Researcher: A tryptophan on a helix stands out at our site on the target, a PIN domain-containing protein from Rickettsia. We start from a 94-residue minibinder.

Target sequence: MIMNKCILDSSALLALFNSEKGWEKVEELLPLSIMSTVNIAEVVAELDKKLAVSSIQSKEMIIAAINKIVPLDFDQSIEVGRLRKGHSFNL

Starting binder: RPPPGPFAWTVQSRSGSLRGLIALSAEGAASIRSREDVEDLRRRAQRRVRRVDPRATVVVIRLPKNPSPLFRRSDADAAAVADALEDFLRELAQ

Modelled complex:
């Protein structure tokens, strides 16, 4: 059994939440999804700014959607860069 | 209590006015898939809640699962908007 991981950026996850074009593919990729804490911060900011969703609600939404959250420190920045060779979905 | 069918919702105060948030589950909302259909839902729900609070707004967010905090009913000061939103969503699910 071969499974690819998929790095999602903030625009991809926001497309899911807002039902923008491509949201069905983002939903399909969620079980393999990886998102950095930097992109999560962007999602939280955009949800608050555009939709007035609180950070507590945003946390629950992101936990419900994303398979794996990676904190971004120096070593993990290198690993995220390495994983982008595997699979990445951007909208 | 959990909201029915494909919808979870809450009402909160934002910037001095009430905002309804509808969480649309992908599993339960087969007929509400396009951005245009979501916008139609938003507008219809907003029109309904504005019958009780003309400054209220509604936003719709799609989720793969409905997280527990979005299932909570609003505080008492938002009760009229919350009741209107719940009634609208129950009617839509029929």
């Amino acid at each position: 059994m071969i499974m690819n991981k998929c790095i999602l950026d903030s625009s991809a996850l926001l497309a899911l939440f807002n039902s923008e074009k491509g949201w069905e593919k983002v939903e399909e990729l969620l079980p393999l999804s990886i998102m950095s804490t930097v992109n999560i911060a962007e999602v939280v900011a955009e949800l608050d700014k555009k939709l007035a969703v609180s950070s507590i609600q945003s946390k629950e939404m992101i936990i419900a959607a994303i398979n794996k959250i990676v904190p971004l420190d120096f070593d993990q920045s290198i690993e995220v860069g390495r994983l982008r060779k595997g699979h990445s979905f951007n909208l | 209590r959990p909201p029915p069918g494909p919808f979870a919702w809450t009402v909160q105060s934002r910037s001095g006015s009430l905002r309804g948030l509808i969480a649309l589950s992908a599993e339960g909302a087969a007929s509400i898939r396009s951005r245009e259909d979501v916008e139609d839902l938003r507008r219809r729900a907003q029109r309904r809640v504005r019958r009780v609070d003309p400054r209220a707004t509604v936003v719709v967010i799609r989720l793969p699962k409905n997280p527990s905090p979005l299932f909570r009913r609003s505080d008492a000061d938002a009760a009229a908007v919350a009741d209107a939103l719940e009634d609208f969503l129950r009617e839509l699910a029929q």

Modeller: All the structures and binding effects here are computed, not measured. Initially, binder Arg62 lies against target Leu16, Phe17 and Trp23, and binder Arg14 and Arg19 meet target Ala52. Each variant mutates the binder and is compared with the working design, the best so far.

Researcher: I'm tempted to drop Val60Phe from the panel. Would I miss a better binder?

Modeller: No, predicted binding declines. Either side chain on this third-strand position only grazes target Phe17, so the ring adds bulk without useful contact. Binder Arg14 gains contact with target Asp48, and the contacts leave the decline unexplained.

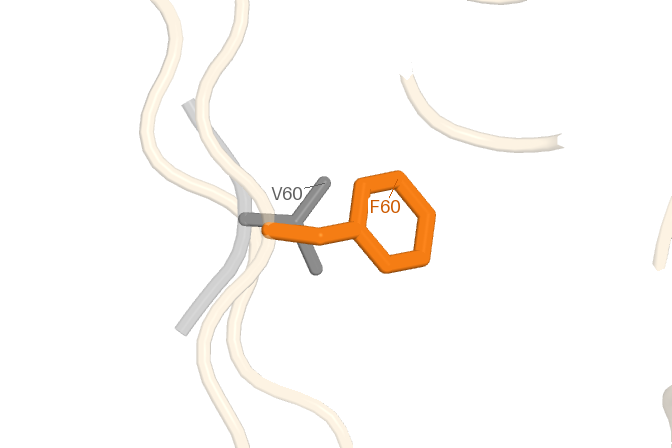
Val60Phe, with no target residue near enough to draw; close-ups show old side chains gray, new ones orange and target residues blue. Throughout, dashed lines are the polar contacts of just the one model drawn; the text goes by what most predictions agree on, which may be fewer bonds.

Researcher: Is binding lower or higher after Leu63Tyr?

Modeller: Essentially the same, as predicted. In this loop, leucine touches target Phe17 and Met61, while tyrosine touches Met61 and Ala64. One hydrophobic contact apparently substitutes for another, and we keep leucine.

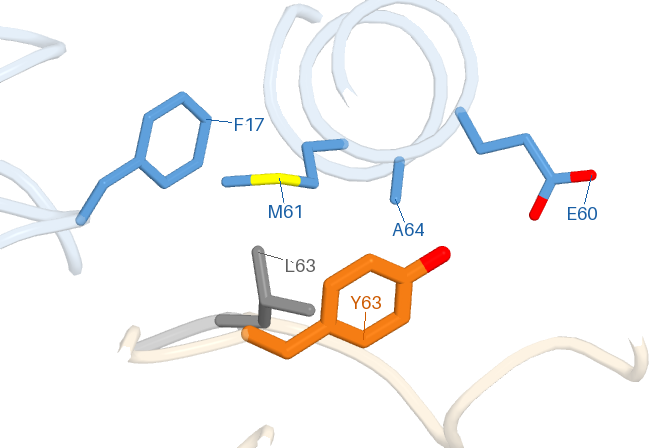
Leu63Tyr with target Phe17, Glu60, Met61 and Ala64.

Researcher: True or false: Gln12Asn+Ala23Phe favors binding.

Modeller: True in the model, and this becomes the working design. On the first strand, glutamine only brushed target Gln57; the shorter asparagine hydrogen-bonds to it and to the target's Ala52 backbone. On the second strand, Phe23 reaches target Met61, which alanine did not. Binder Phe71 also meets target Gln57, though binder Arg33 loses its backbone hydrogen bond to target Trp23. Either mutation could be responsible.

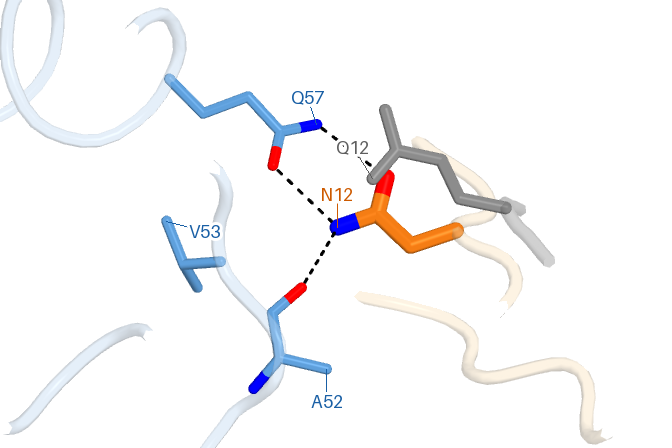
Gln12Asn with target Ala52, Val53 and Gln57.

Researcher: Would skipping Val38Tyr cost us a better binder?

Modeller: No, it is predicted to bind worse. Both residues rest against target Ser19 from the binder's first helix, and binder Arg35 gains a hydrogen bond to the target's Asn18 backbone. The contacts offer no clear reason for the loss.

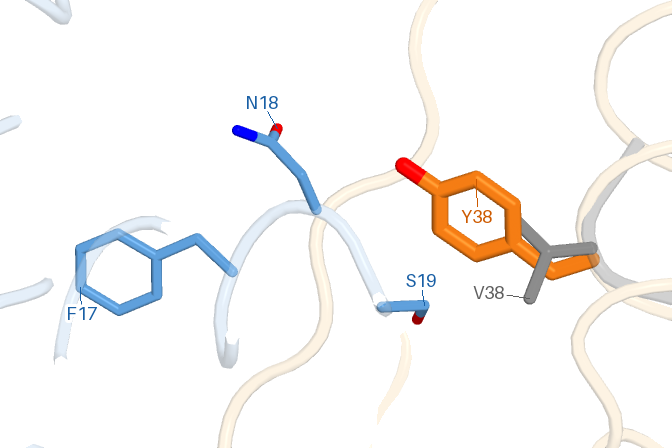
Val38Tyr with target Phe17, Asn18 and Ser19.

Researcher: Does Phe23Leu+Arg35Glu+Lys65Tyr lower or raise binding?

Modeller: It lowers predicted binding sharply, leaving no reliable pose. Previously, binder Phe23 touched target Met61, loop residue Lys65 touched target Ala64, and helical Arg35 skimmed target Ser19 and Glu20. A glutamate near Glu20 could be repelled, but I can't separate the mutations.

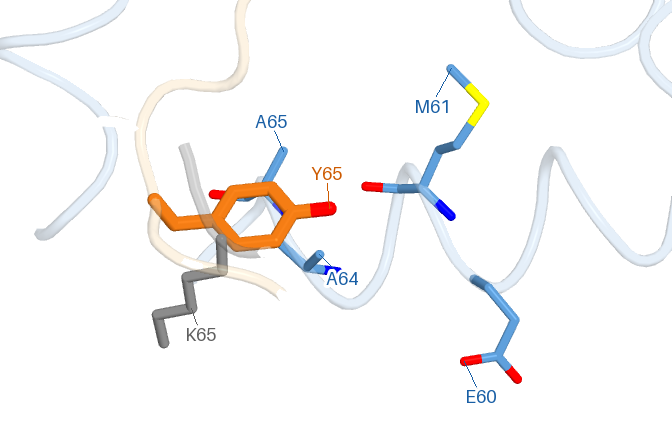
Lys65Tyr, laid onto the earlier pose, with target Glu60, Met61, Ala64 and Ala65.

Researcher: True or false: Val38Met+Val60Asn+Pro67Lys helps.

Modeller: False; predicted binding is far worse. Met38 loses valine's contact with target Ser19, and Asn60 still just grazes target Phe17. Loop residue 67 goes from brushing target Glu60 to touching Ala64. Binder Leu70 gains target Met61, but binder Leu63 loses target Phe17. Removing proline may loosen the loop, though no mutation is isolated.

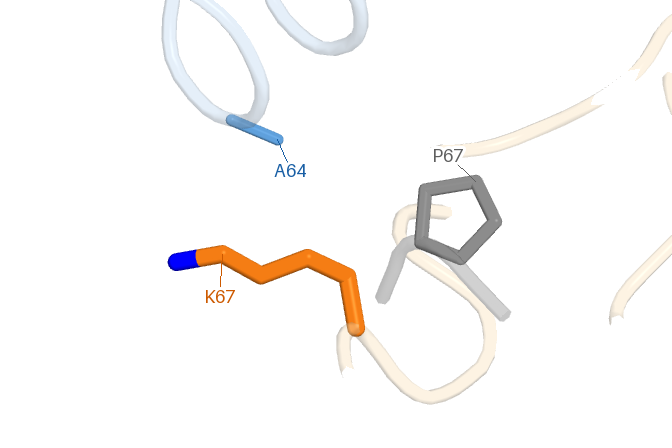
Pro67Lys with target Ala64, the old binder laid onto the new pose.

Researcher: I'd leave out Pro69Gly. Would I miss anything?

Modeller: Yes, it is predicted to bind better, so we carry it forward. The loop proline had no lasting target contact, and glycine only skims target Glu60. That explains little; perhaps a freer backbone lets the loop settle.

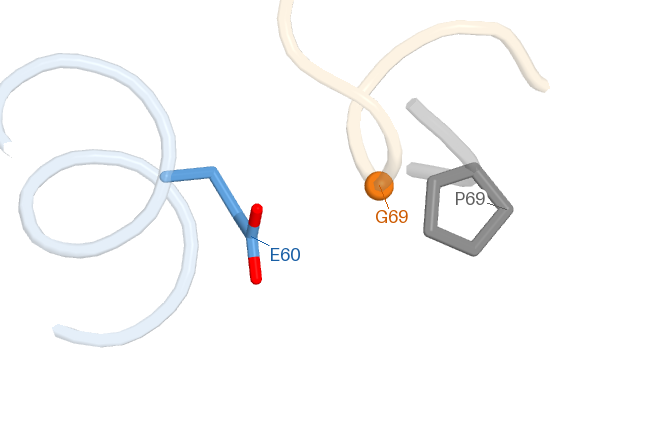
Pro69Gly with target Glu60.

Researcher: Lower or higher after Lys65Arg?

Modeller: Neither; the prediction is about level, so lysine stays. Arginine keeps the contact with target Ala64 and hydrogen-bonds to the target's Asn67 and its Ile63 and Ala64 backbone. Binder Val38 gains contact with target Ser19, while binder Arg62 loses its packing against target Phe17. The gains and that loss may cancel.

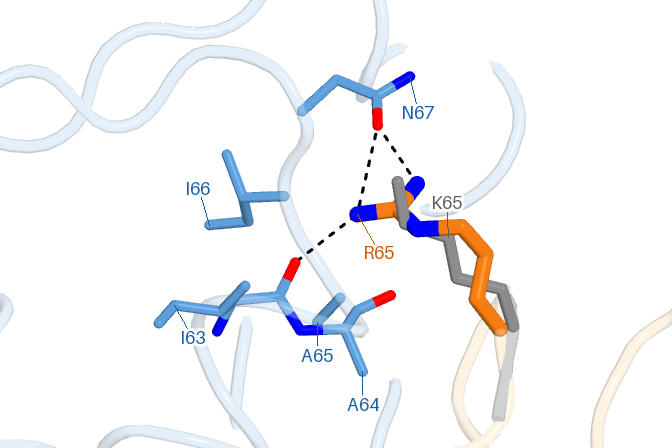
Lys65Arg with target Ile63, Ala64, Ala65 and Asn67.

Researcher: True or false: Arg33Val favors binding.

Modeller: False; the model ranks it worse. This loop arginine lies against target Trp23 and forms a salt bridge with target Glu27, whereas valine hardly reaches Trp23. One substitution can't tell us whether the lost contacts or valine's own branched shape is responsible.

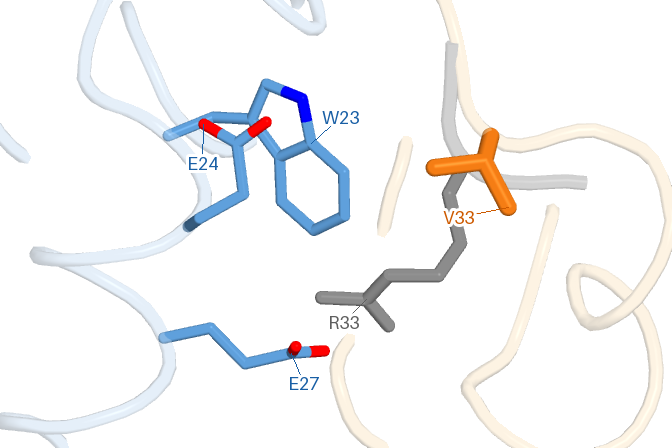
Arg33Val with target Trp23, Glu24 and Glu27.

Researcher: Can I drop Leu63Ala without missing a better binder?

Modeller: Yes, expected binding falls. Alanine loses leucine's contacts with target Phe17 and Met61, and binder Pro64 moves from target Ala64 and Ala65 to Leu16. Since tyrosine was tolerated, this position probably needs hydrophobic bulk.

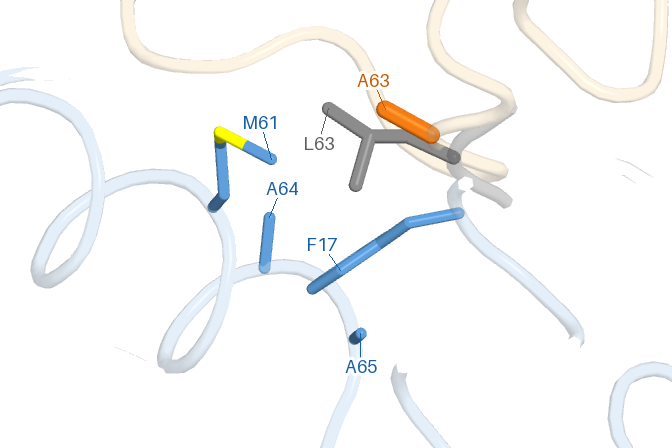
Leu63Ala with target Phe17, Met61, Ala64 and Ala65.

Researcher: Which way does Phe23His+Arg62Glu move binding?

Modeller: Far lower in the prediction, with no trustworthy pose. Besides touching target Leu16, Phe17 and Trp23, third-strand Arg62 hydrogen-bonded to target Ser19 and, backbone to backbone, to Phe17. Shorter, negative glutamate plausibly fits poorly there. But histidine also puts a more polar ring where phenylalanine met target Met61, so either could matter.

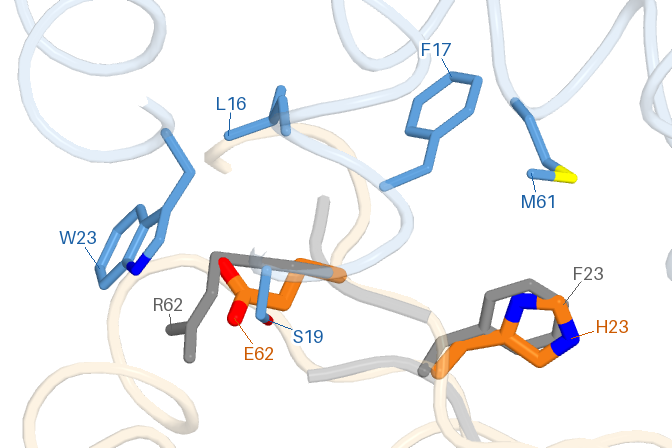
Arg62Glu and Phe23His, laid onto the earlier pose, with target Leu16, Phe17, Ser19, Trp23 and Met61.

Researcher: True or false: Asn12Phe+Arg14Tyr improves binding.

Modeller: False; it is predicted to be much worse, and the pose shifts. Both first-strand rings land on target Leu51. Gone are binder Asn12's hydrogen bonds to target Ala52 and Gln57, and binder Arg14's salt bridge and backbone bond to target Asp48. Binder Arg19 moves from target Lys50 and Leu51 to Asn18. The polar contacts may have held the sheet in place.

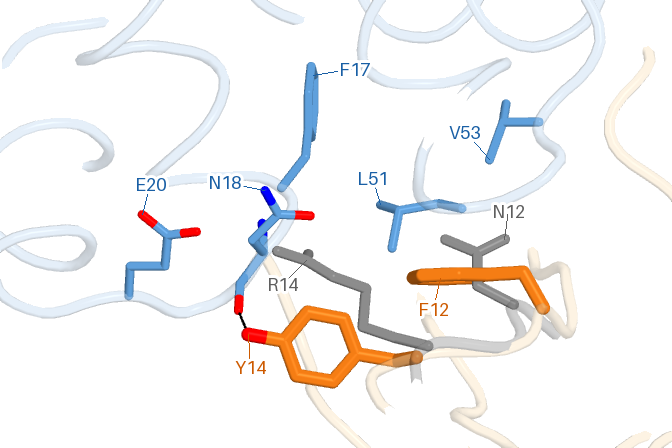
Arg14Tyr and Asn12Phe with target Phe17, Asn18, Glu20, Leu51 and Val53, the old binder laid onto the new pose.

Researcher: Would dropping Leu21Pro+Arg33Ala forfeit a better binder?

Modeller: No, predicted binding falls steeply, and the pose moves. Residue 21 goes from grazing target Val53 to grazing Gln57. Ala33 makes a backbone hydrogen bond to target Trp23 but lacks arginine's side-chain contacts. Binder Asn12 loses target Gln57, and binder Arg14 loses target Asp48. Proline may distort the second strand, although it isn't tested alone.

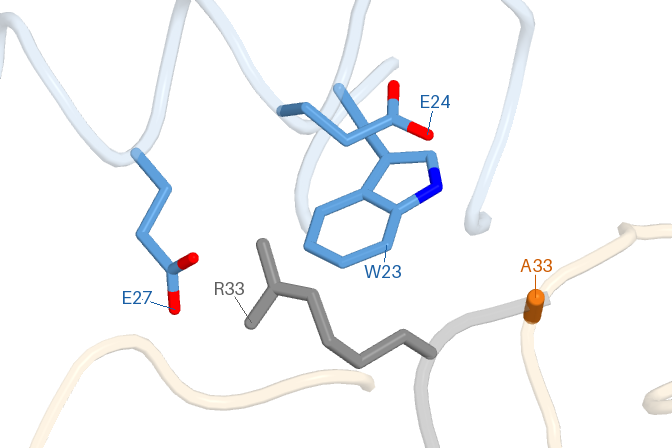
Arg33Ala with target Trp23, Glu24 and Glu27.

Researcher: Is binding lower or higher with Arg33Asp?

Modeller: Essentially unchanged in the model, and we keep arginine. Aspartate holds no target contact, giving up both Trp23 and Glu27. Those contacts therefore look dispensable, and losing them doesn't explain valine's result. This loop may simply prefer a polar residue.

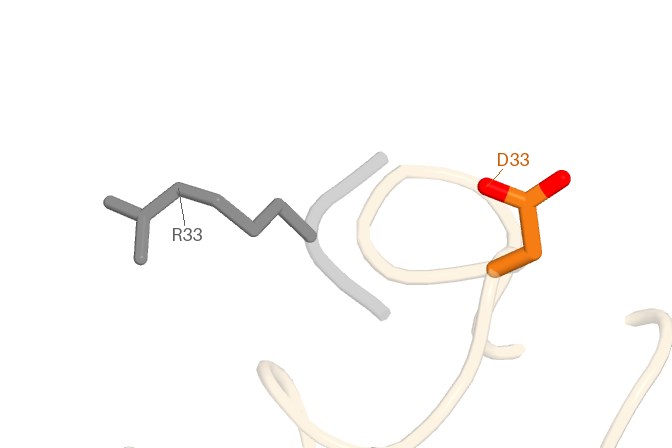
Arg33Asp, the old binder laid onto the new pose, with no target residue near enough to draw.

Researcher: True or false: Phe7Leu+Gly20Ala+Leu21Gln favors binding.

Modeller: True by prediction, and it becomes the working design. Loop residue 7 and second-strand residue 20 have no steady target contact before or after. Where leucine skimmed target Val53, Gln21 hydrogen-bonds to the target's Leu51 and Ala52 backbone. Binder Thr10 gains a hydrogen bond to target Gln57, while binder Phe23 and Ile61 lose target Met61, and binder Arg19 loses target Leu51. An amide suits exposed backbone, but the other mutations could help through the fold.

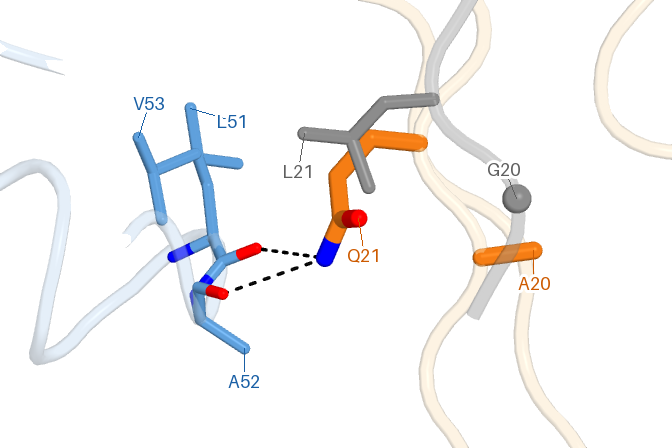
Leu21Gln and Gly20Ala with target Leu51, Ala52 and Val53.

Researcher: I'm inclined to cut Arg19Asn+Arg35Lys. Is that a loss?

Modeller: No, predicted binding is about the same, so it isn't adopted. Second-strand Asn19 still touches target Ala52 but lacks arginine's hydrogen bond to the target's Lys50 backbone. Lys35 gains a salt bridge with target Glu20, a bond to the Asn18 backbone and firmer contact with Ser19. Binder Asn12 loses target Gln57. These changes may offset each other.

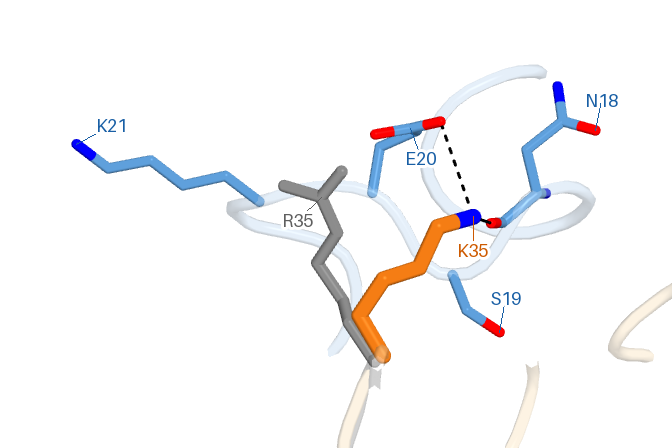
Arg35Lys with target Asn18, Ser19, Glu20 and Lys21.

Researcher: Lower or higher for Arg14Val+Ile61Trp+Arg62Lys?

Modeller: Much lower, the model says, with no dependable pose. Valine cannot form arginine's salt bridge with target Asp48. Tryptophan may crowd the spot where third-strand Ile61 met target Phe17 and Leu51. Lysine keeps the charge but lacks arginine's flat guanidinium group, which suits aromatic neighbors like target Trp23. Any of these could contribute.

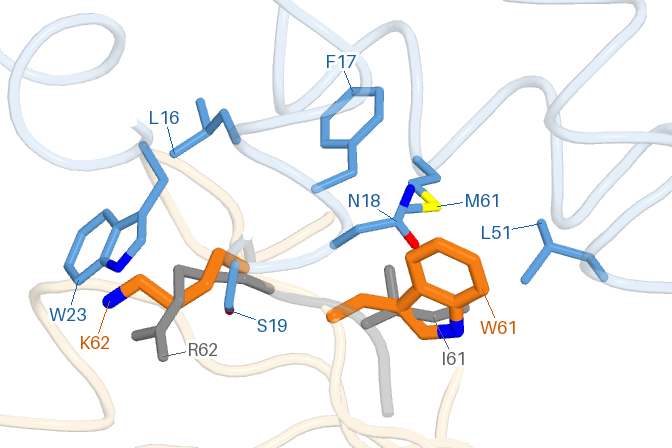
Arg62Lys and Ile61Trp with target Leu16, Phe17, Ser19, Trp23, Leu51 and Met61.

Researcher: True or false: Arg19His+Val59Ala+Ser68Gln helps.

Modeller: False; predicted binding is about unchanged, so the working design stands. His19 keeps target Ala52 but loses the Lys50 bond, third-strand Ala59 loosens contact with target Leu51, and loop Gln68 newly brushes target Glu60. Binder Gln21 trades its bond to target Ala52 for contact with Val53. Binder Phe23 and Ile61 regain target Met61, perhaps compensating.

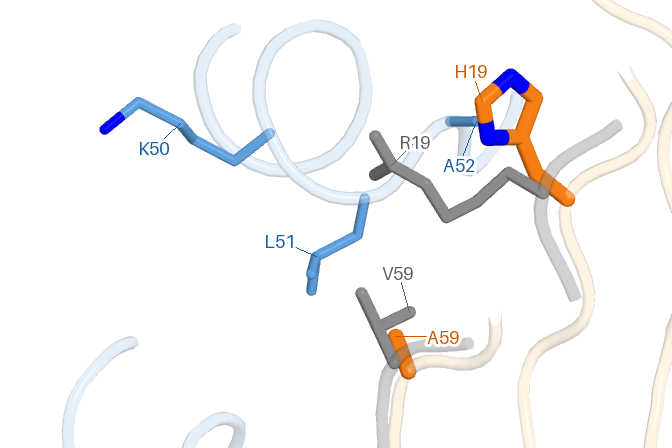
Arg19His and Val59Ala with target Lys50, Leu51 and Ala52.

Researcher: Would omitting Arg14Gly+Val38Ile mean missing a better binder?

Modeller: No, modelled binding declines. Glycine loses the salt bridge with target Asp48 and only skims Ala52, while residue 38 grazes target Ser19 either way. The lost bridge is a plausible cause, though isoleucine may contribute.

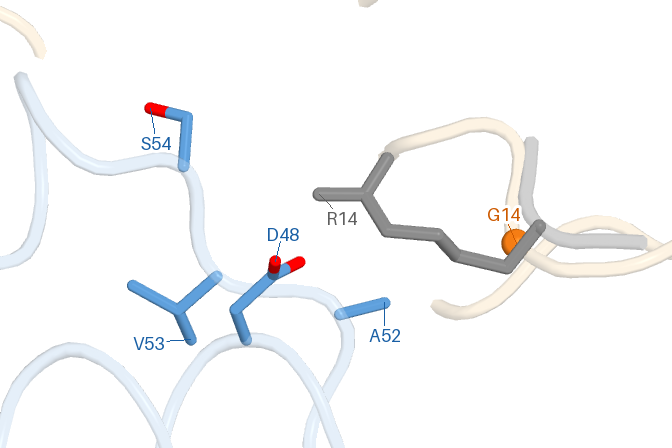
Arg14Gly with target Asp48, Ala52, Val53 and Ser54.

Researcher: Which design is best overall?

Modeller: The one carrying Phe7Leu+Gln12Asn+Gly20Ala+Leu21Gln+Ala23Phe+Pro69Gly. It is predicted to bind far better than the start, with a confidently modelled interface.

Final binder: RPPPGPLAWTVNSRSGSLRAQIFLSAEGAASIRSREDVEDLRRRAQRRVRRVDPRATVVVIRLPKNPSGLFRRSDADAAAVADALEDFLRELAQ

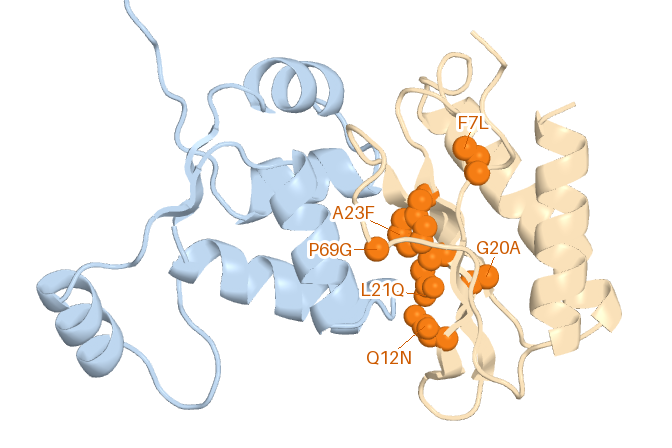
The final complex, with target pale blue, binder pale orange and side chains that differ from the start as orange spheres.

Researcher: So what does this target want from a binder?

Modeller: The predictions favor hydrophobic cover for target Phe17, Leu51 and Met61, supplied by binder Ile61 and a bulky residue at 63, with binder Pro64 against target Leu30 and Ala65. They favor binder Arg62 beside target Trp23, and polar partners along the target's Asp48 to Gln57 stretch: binder Thr10, Asn12, Arg14 and Gln21. Every variant replacing Arg14 or Arg62 fares worse, though always with other mutations present. Glycine is favored over proline at binder 69, while binder 19 and 65 tolerate some change.

The predictions argue against alanine at binder 63, valine at 33, tyrosine at 38 and phenylalanine at 60 and, less certainly, against aromatic rings at 12 and 14 or proline at 21.